Researcher: The target is phosphoglycolate phosphatase from Eubacteriales: MNAESIIFDMDGTLWDSSENVAASWSETIRSSGDPLLRNKTITGSDLRSVMGMTMVEIAAKLFPELTETRRIDILEKCGENEKNYLAANGGELYPQLEETLSALSKSHRLFIVSNCQNGYIEAFFEYYSLERYFTDYLCWGDTHKPKSETLKLIMQKNHCTSAVYVGDTQGDFDAASAAGIPFIHAAYGFGELTSPPAASAASVFELVKIFE

The starting nanobody, numbered sequentially along its chain, is: QLQLQESGPGLVKPSETLSLTCTVSGGSVINSGYYWGWIRQPPGKGLEWIGHINYKGYPYYNPSLENRVTISVDTSKNQFSLKLSSVTAADTAVYYCARTPAFFYPPDPGRIDYRGQGTLVTVSS

In silico complex, binder last:
Amino acid sequence: MNAESIIFDMDGTLWDSSENVAASWSETIRSSGDPLLRNKTITGSDLRSVMGMTMVEIAAKLFPELTETRRIDILEKCGENEKNYLAANGGELYPQLEETLSALSKSHRLFIVSNCQNGYIEAFFEYYSLERYFTDYLCWGDTHKPKSETLKLIMQKNHCTSAVYVGDTQGDFDAASAAGIPFIHAAYGFGELTSPPAASAASVFELVKIFE
Amino acid sequence: QLQLQESGPGLVKPSETLSLTCTVSGGSVINSGYYWGWIRQPPGKGLEWIGHINYKGYPYYNPSLENRVTISVDTSKNQFSLKLSSVTAADTAVYYCARTPAFFYPPDPGRIDYRGQGTLVTVSS
Repeated sequence: MNAESIIFDMDGTLWDSSENVAASWSETIRSSGDPLLRNKTITGSDLRSVMGMTMVEIAAKLFPELTETRRIDILEKCGENEKNYLAANGGELYPQLEETLSALSKSHRLFIVSNCQNGYIEAFFEYYSLERYFTDYLCWGDTHKPKSETLKLIMQKNHCTSAVYVGDTQGDFDAASAAGIPFIHAAYGFGELTSPPAASAASVFELVKIFE
Repeated sequence: QLQLQESGPGLVKPSETLSLTCTVSGGSVINSGYYWGWIRQPPGKGLEWIGHINYKGYPYYNPSLENRVTISVDTSKNQFSLKLSSVTAADTAVYYCARTPAFFYPPDPGRIDYRGQGTLVTVSS
């Protein structure tokens, strides 16, 4: 696979943060005092089931008992606590992630594009000290646009001559397709595809071989 | 204590560009948890959200104004700014700079946690 730039999703591609995010959200819910949420908990399984969705979509799926306004309220609190929690505790990196980023960065510019809010990518960088491998990064919180448009923006801003998107869900495939770039499936992540990717990786380290 | 202070001309001629600066003190614009924005209140009317920007320079604008508005951030001066082109008398309003917590949903003007005192800008010949 020949590409000047490699663009990564976050969740299900670089790391699994689901258990730590679930812990932080469940604490925020308990602290809220909202009577509709009195017995509500969020599990790592719940979060893995919604990986790759926008935060608005996740809110509707995980908090159907709340109105949109109240979903926004609880998500804002969850998001604030989550950022601090992840910056202090991290998540779970896929094996050999740093080795993979180091190898790929010798011949490629590396980027992150995610449907996350502002501060999420920065918490990841703060805990693991991995920012040095990446040329740029954008998220939904930066652009307020669909992932496909955020992909186009990061490529345009950075004058990418060719790029590939690495992600784990059908939504990631669809975003790459709409942005006009090939998709590499992180088969080790959370999602399944119904469309044929340009390649699949069974581990993050297999990306080194794919981009040889 | 975080404070936001508007500055700029209080009188602008029709068809010209309204230009305001917000100076942030007691905190930094370099903060991934917040958006830095502008709202206005025309005489006798409610608040209207104009737009906002994050510290990396990615703006989001009210669709009704987006073809006339530019919001910028200058992290070295701890400031952000508003330019509104081709003004008319309808743009006469009290203009406020504001900080909004970042969240999952698209920006909600009603979720401002800090606001400046406001500055009246009159569009008149």

Modeller: All structures and binding outcomes here are computed predictions, with nothing measured experimentally.

Researcher: The first round is N54S+F103L. The binder's Asn54, in CDR2, hydrogen-bonds to target Asp142, and its Phe103, in CDR3, rests against target Glu76. How does predicted binding shift, if at all?

Modeller: It shifts downward. The variant has no reliable pose, so contacts cannot explain the loss.

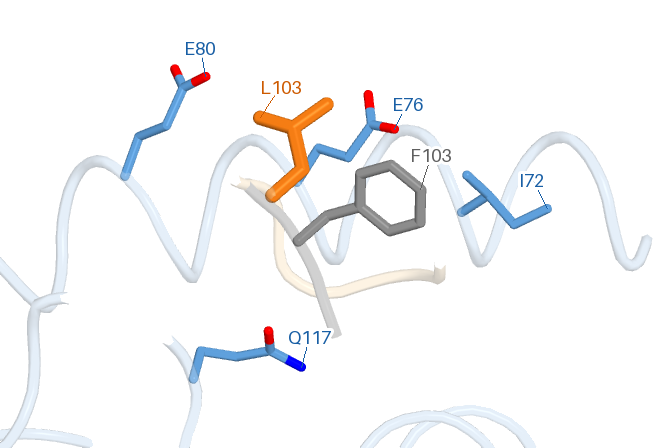
F103L, with the old side chain gray, the new one orange, and target Ile72, Glu76, Glu80 and Gln117 blue. These views use one predicted model apiece and draw its polar contacts as dashes; the text goes by what most predictions agree on, which may be fewer bonds.

Researcher: In CDR1, Tyr35 hydrogen-bonds to the target's His144 and Gly141 backbone. In CDR2, Lys56 forms salt bridges with target Glu122 and Asp142. True or false: Y35L+K56V would boost predicted affinity.

Modeller: False; it goes down. The pose is uncertain, but neither hydrocarbon side chain can supply those polar bonds, which may explain the drop.

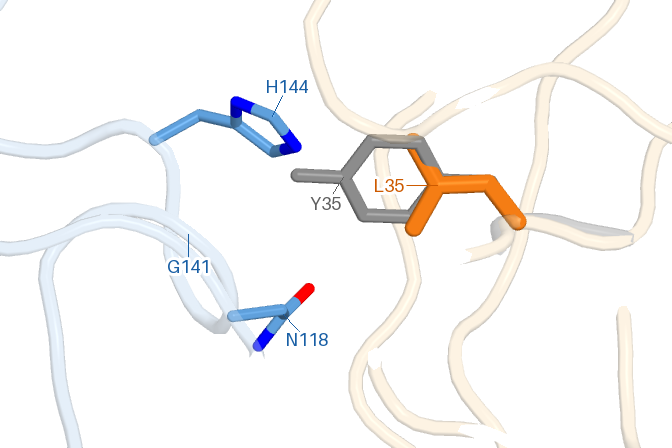
Y35L overlaid on the earlier design's pose, with target Asn118, Gly141 and His144.

Researcher: Does F103L alone, replacing the ring against target Glu76, bind more tightly than the start?

Modeller: No, it is predicted to bind less tightly, with no dependable placement. This isolates binder position 103, where leucine probably cannot match the broad, flat packing surface of phenylalanine.

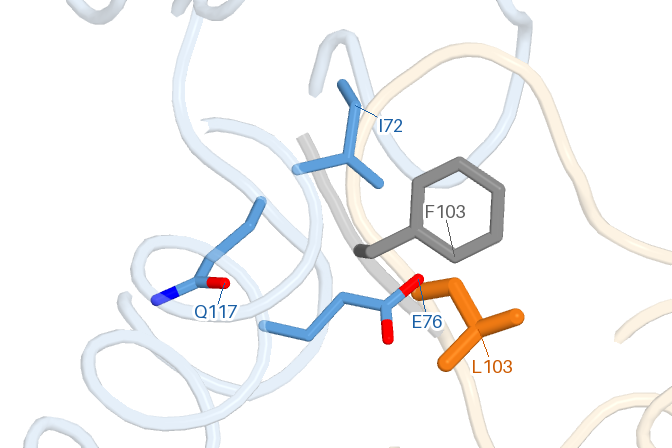
F103L with target Ile72, Glu76 and Gln117.

Researcher: N54R+F103R puts arginines at the binder positions meeting target Asp142 and Glu76. Which way does binding move?

Modeller: Downward in the prediction, and no clear pose emerges. A nearby acid is apparently not enough to make arginine fit, though either change could be responsible.

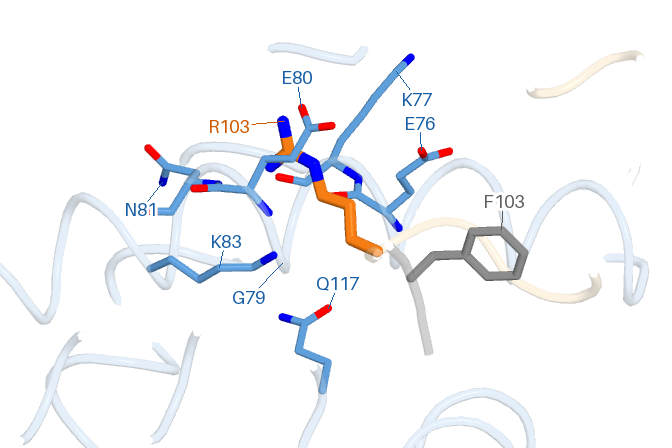
F103R overlaid on the earlier design's pose, near target Glu76, Gly79, Glu80 and Gln117.

Researcher: Tyr58 in CDR2 lies against target Leu138 and Asp142 and hydrogen-bonds to Lys157, while Tyr105 in CDR3 grazes target Trp140. True or false: Y58F+Y105G would raise affinity.

Modeller: False; computed affinity falls, so the start remains the current lead. Without a trustworthy pose, the missing hydroxyl and a floppier CDR3 are only possible causes.

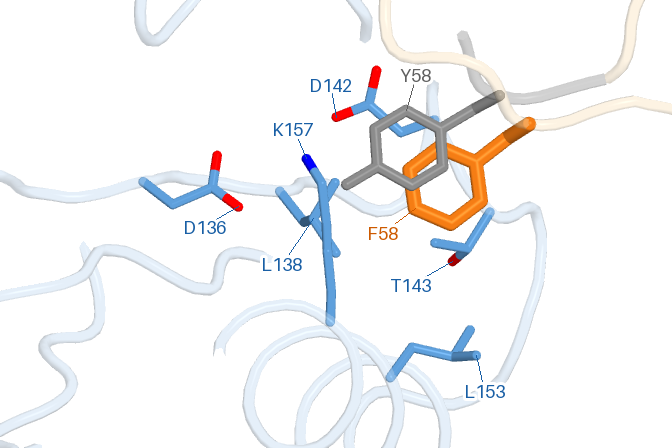
Y58F with target Asp136, Leu138, Asp142 and Lys157.

Researcher: Pro101 in CDR3 only brushes target Glu76 and Glu80. Does P101R bind more tightly than the current lead?

Modeller: Yes, more tightly in the prediction, and P101R is carried forward. Arg101 itself only skims target Glu80, while the binder's Ser32 gains a backbone hydrogen bond with target Asn118 and its Tyr35 settles against the same residue. Positive charge probably suits this acidic helix, or removing proline may let the loop adjust.

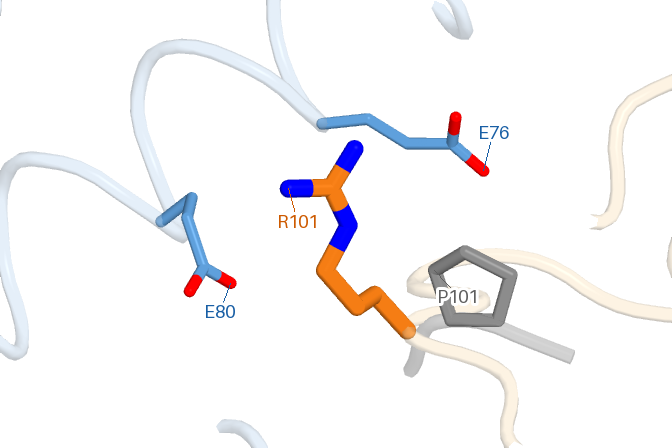
P101R with target Glu76 and Glu80.

Researcher: Binder Lys56 pairs with target Glu122 and Asp142, and Phe104 in CDR3 covers target Met55, Val56, Ile72, Leu75 and Glu76. How does binding shift with K56R+F104P?

Modeller: Predicted binding shifts sharply upward, and both changes join the lead. Arg56 keeps the salt bridges, adds one to target Asp136 and hydrogen-bonds to the target's Tyr137 backbone. Pro104 covers just target Met55 and Ile72, and binder Ser32 now bonds to target Lys83. Arginine's broad guanidinium group plausibly spans the acidic cluster better, and proline may stiffen CDR3, but their contributions cannot be separated.

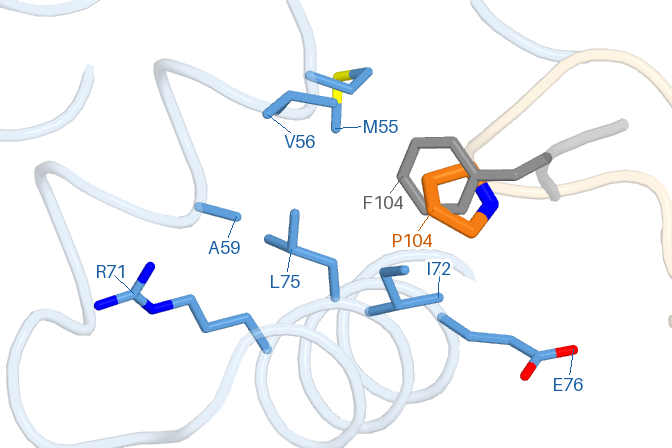
F104P with target Met55, Val56, Ile72, Leu75 and Glu76.

Researcher: True or false: R56W, replacing the arginine that links target Glu122, Asp136 and Asp142, would boost affinity.

Modeller: False; modelled affinity drops steeply, and the binder has no convincing placement. Tryptophan is bulky and uncharged, so it probably leaves those carboxylates without a suitable partner.

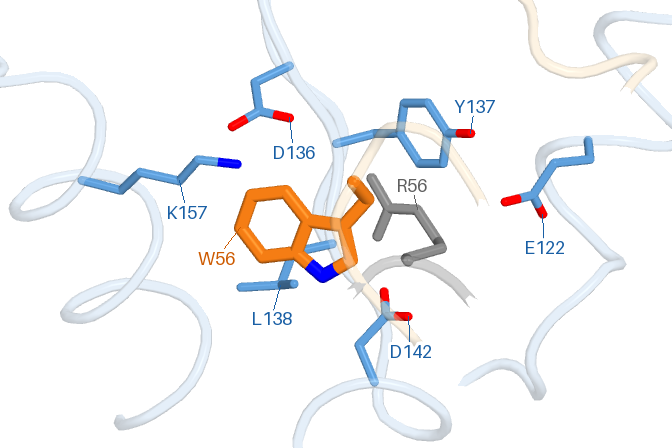
R56W with target Glu122, Asp136, Tyr137 and Asp142.

Researcher: Tyr55 in CDR2 touches target Asn118 and hydrogen-bonds to Glu122. Binder Phe103 now nestles among target Met55, Leu75, Glu76, Gly79 and Gln117. Does Y55R+F103W bind more tightly than the current lead?

Modeller: No, it is expected to bind far less tightly. Arg55 forms a salt bridge with target Glu122 and Trp103 keeps the same neighbours, although binder Asn54 loses its bond to target Asn118. These modest differences do not explain so large a loss.

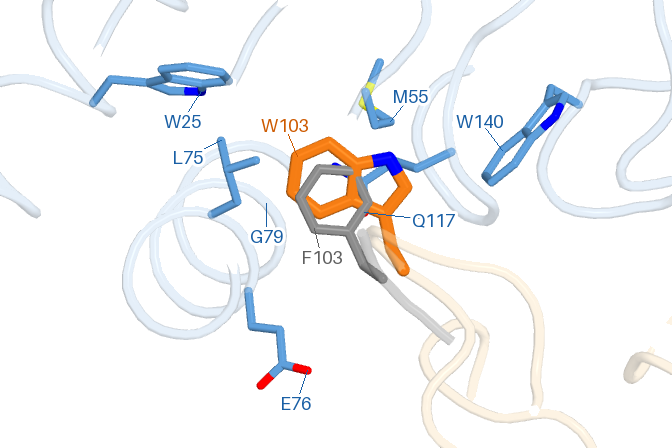
F103W with target Met55, Leu75, Glu76, Gly79 and Gln117.

Researcher: Binder Asn54 hydrogen-bonds to target Asn118 and Asp142, and binder Tyr58 to target Lys157. What does N54Q+Y58F do to binding?

Modeller: It shifts far downward in the prediction. Gln54 hardly meets the old partners, and Phe58 lies against target Asp142, Thr143 and Leu153 with no bond to Lys157. This polar patch may need the shorter amide, the tyrosine hydroxyl or both.

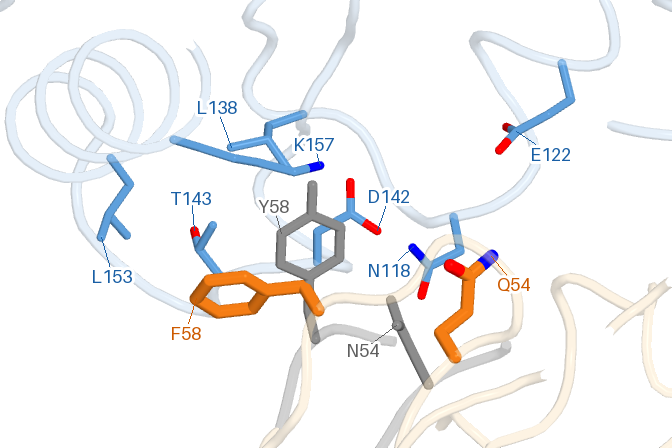
N54Q+Y58F with target Asn118, Asp142, Thr143, Leu153 and Lys157.

Researcher: Pro107 in CDR3 leans on target His144. True or false: P107H would increase affinity.

Modeller: False; predicted affinity stays about level, and the lead keeps proline. His107 makes no lasting contact, but binder Pro106 takes over against target His144, which may compensate.

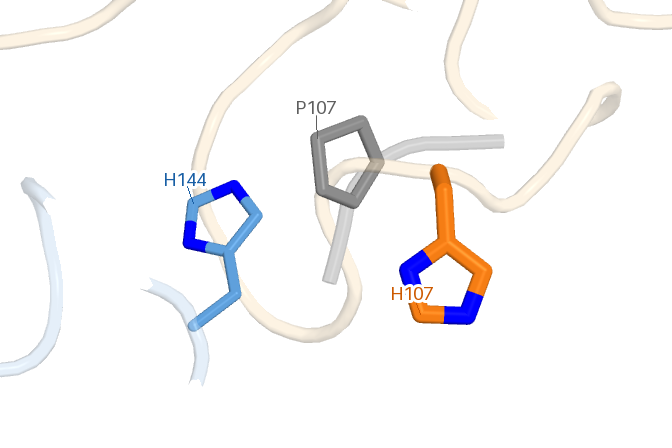
P107H with target His144.

Researcher: Ser32 in CDR1 hydrogen-bonds to target Lys83 and sits against Asn118. Does S32L bind more tightly than the current lead?

Modeller: No, much less tightly as modelled. Leu32 meets target Gly119 and Glu122 instead, and the binder's Phe103, Pro104 and Pro106 each lose some packing. Exchanging a small hydroxyl for a larger hydrocarbon removes the hydrogen bond and probably nudges the binder out of register.

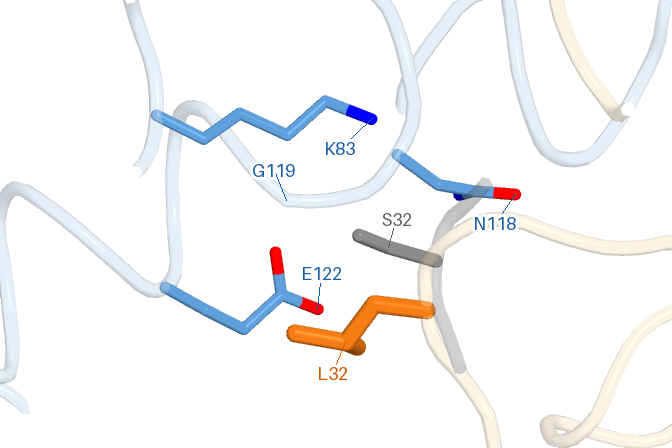
S32L with target Lys83, Asn118, Gly119 and Glu122.

Researcher: The binder's Tyr55 and Arg56 both engage target Glu122, with the arginine also reaching Asp136 and Asp142. How does binding respond to Y55F+R56L?

Modeller: Computed binding shifts steeply downward, leaving the pose unresolved. Losing both hydroxyl and charge likely strips CDR2 of much of its match to the acidic cluster.

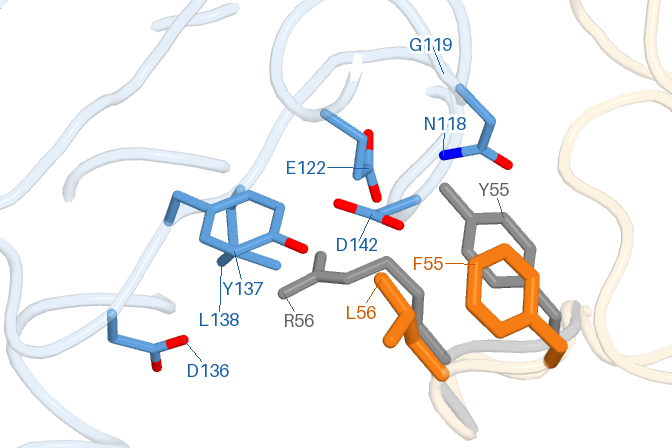
Y55F+R56L overlaid on the earlier design's pose, with target Asn118, Glu122, Asp136 and Asp142.

Researcher: Binder Tyr55 bonds to target Glu122, and Arg111 in CDR3 forms a salt bridge with target Glu76. True or false: Y55L+R111Y would boost affinity.

Modeller: False; expected affinity goes down a long way. No reliable pose shows why, but each change removes a partner for a target glutamate, and either could matter.

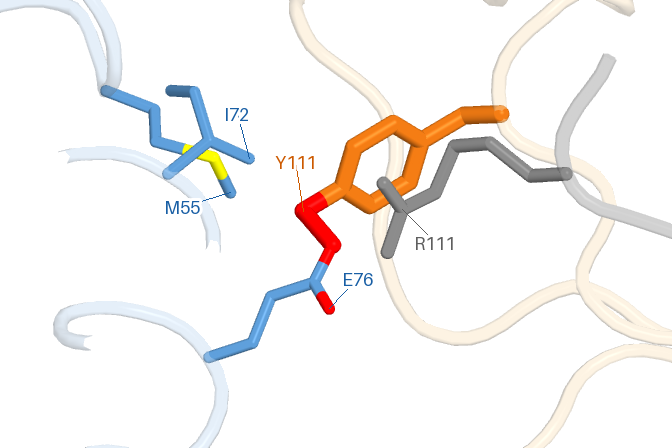
R111Y with target Met55, Ile72 and Glu76.

Researcher: S32N+F103V changes the serine bonded to target Lys83 and the ring lodged beside target Met55 and Leu75. Does it bind more tightly than the current lead?

Modeller: No, less tightly by prediction. Asn32 touches target Gly119, and Val103 reaches only target Glu76. The binder's Tyr35 and Tyr55 also lose hydrogen bonds. Valine probably underfills the ring's site, although the asparagine may contribute.

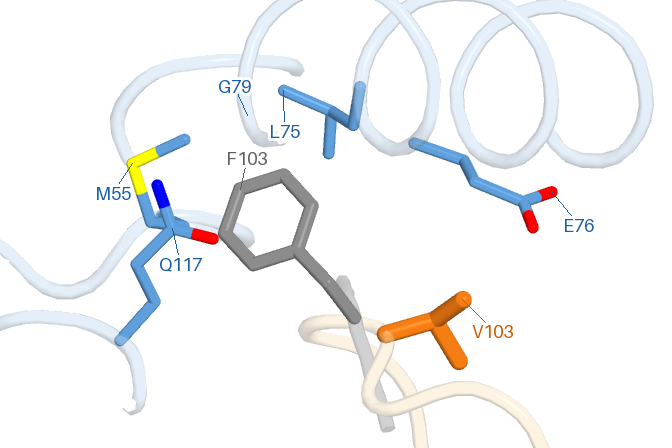
F103V with target Met55, Leu75, Glu76, Gly79 and Gln117.

Researcher: Binder Tyr58 rests on target Leu138 and Asp142 and bonds to Lys157, while Ala102 in CDR3 scarcely reaches target Gln117. Does Y58K+A102G shift binding?

Modeller: It shifts predicted binding far downward, with no settled pose. Lysine gives up the ring and may repel target Lys157, while glycine could loosen CDR3.

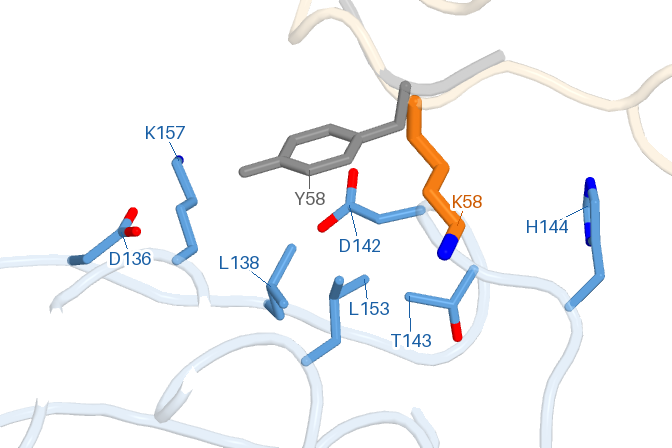
Y58K overlaid on the earlier design's pose, with target Asp136, Leu138, Asp142 and Lys157.

Researcher: Binder Tyr35 bonds to the target's Gly141 backbone and His144, and binder Tyr105 now lies against target Val56 and Ile72. True or false: Y35G+Y105R would raise affinity.

Modeller: False; computed affinity falls heavily. The binder changes pose, Gly35 has no stable contact, and Arg105 merely grazes target Thr135. Losing the tyrosine's hold on His144 is a plausible cause, but this round does not isolate it.

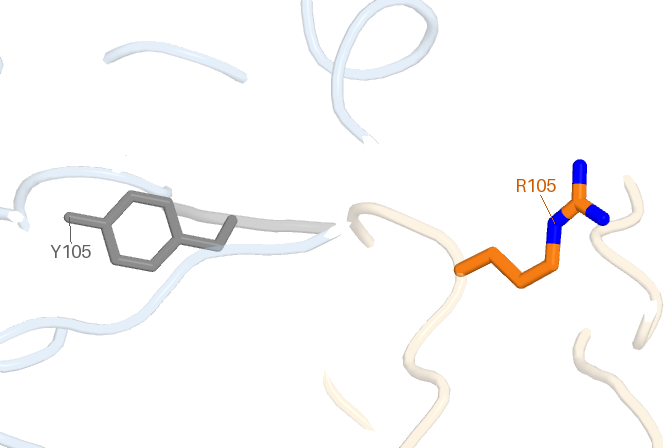
Y105R with the old binder overlaid on the new pose and no target residue near enough to draw.

Researcher: Gly33 in CDR1 just brushes target Lys83, and binder Tyr105 contacts target Val56 and Ile72. Does G33N+Y105E bind more tightly than the current lead?

Modeller: Yes, it is predicted to bind more tightly, and both changes are kept. Asn33 rests against target Glu80 and hydrogen-bonds to Lys83. Glu105 only skims target Val56, Ile72 and Trp140, while binder Pro104 gains contact with target Glu76. The new amide bond to lysine may outweigh the lost ring packing, though neither change is tested alone.

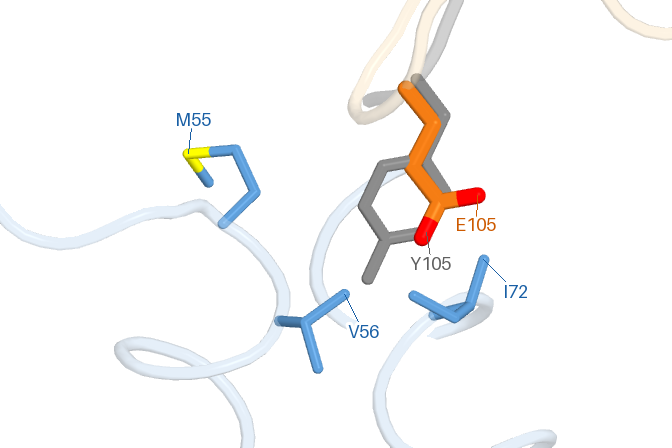
Y105E with target Met55, Val56 and Ile72.

Researcher: Which design is best overall?

Modeller: The one carrying G33N+K56R+P101R+F104P+Y105E. Its modelled interface is confident, and it is predicted to bind far better than the start. Its sequence is: QLQLQESGPGLVKPSETLSLTCTVSGGSVINSNYYWGWIRQPPGKGLEWIGHINYRGYPYYNPSLENRVTISVDTSKNQFSLKLSSVTAADTAVYYCARTRAFPEPPDPGRIDYRGQGTLVTVSS

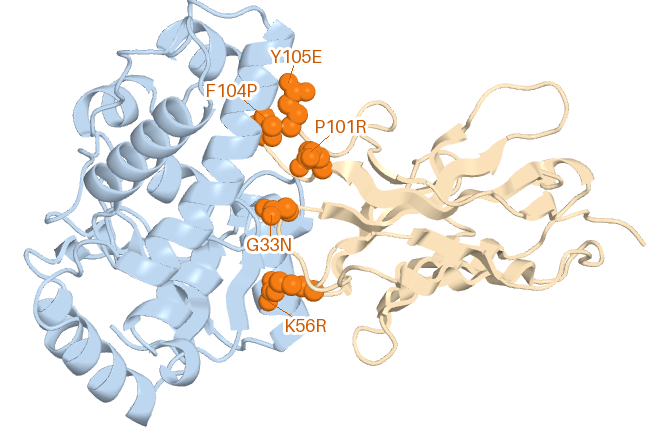
The whole final complex, with the target pale blue, the binder pale orange and side chains that differ from the start as orange spheres.

Researcher: What does this target want from a binder?

Modeller: The predictions favor well-placed positive charge against its acidic patches. Binder Arg56 serves target Glu122, Asp136 and Asp142. In the best design, binder Arg101 pairs with target Glu76 and Glu80, and binder Arg111 shares Glu76.

They also favor hydrogen-bonding side chains of suitable length in the binder's CDR1 and CDR2: a small serine at 32, asparagines at 33 and 54, and tyrosines at 35, 55 and 58. In CDR3, they favor Phe103 and a compact Pro104 against the hydrophobic surface around target Met55 and Leu75. Many of these preferences rest on paired changes, so the clearest evidence is at binder positions 32, 56, 101 and 103. Position 107 tolerates histidine, and 105 need not be aromatic.

The predictions argue against leucine at binder position 32, uncharged hydrophobic residues at 56, replacing the phenyl ring at 103, and removing the tyrosines that hydrogen-bond to the target.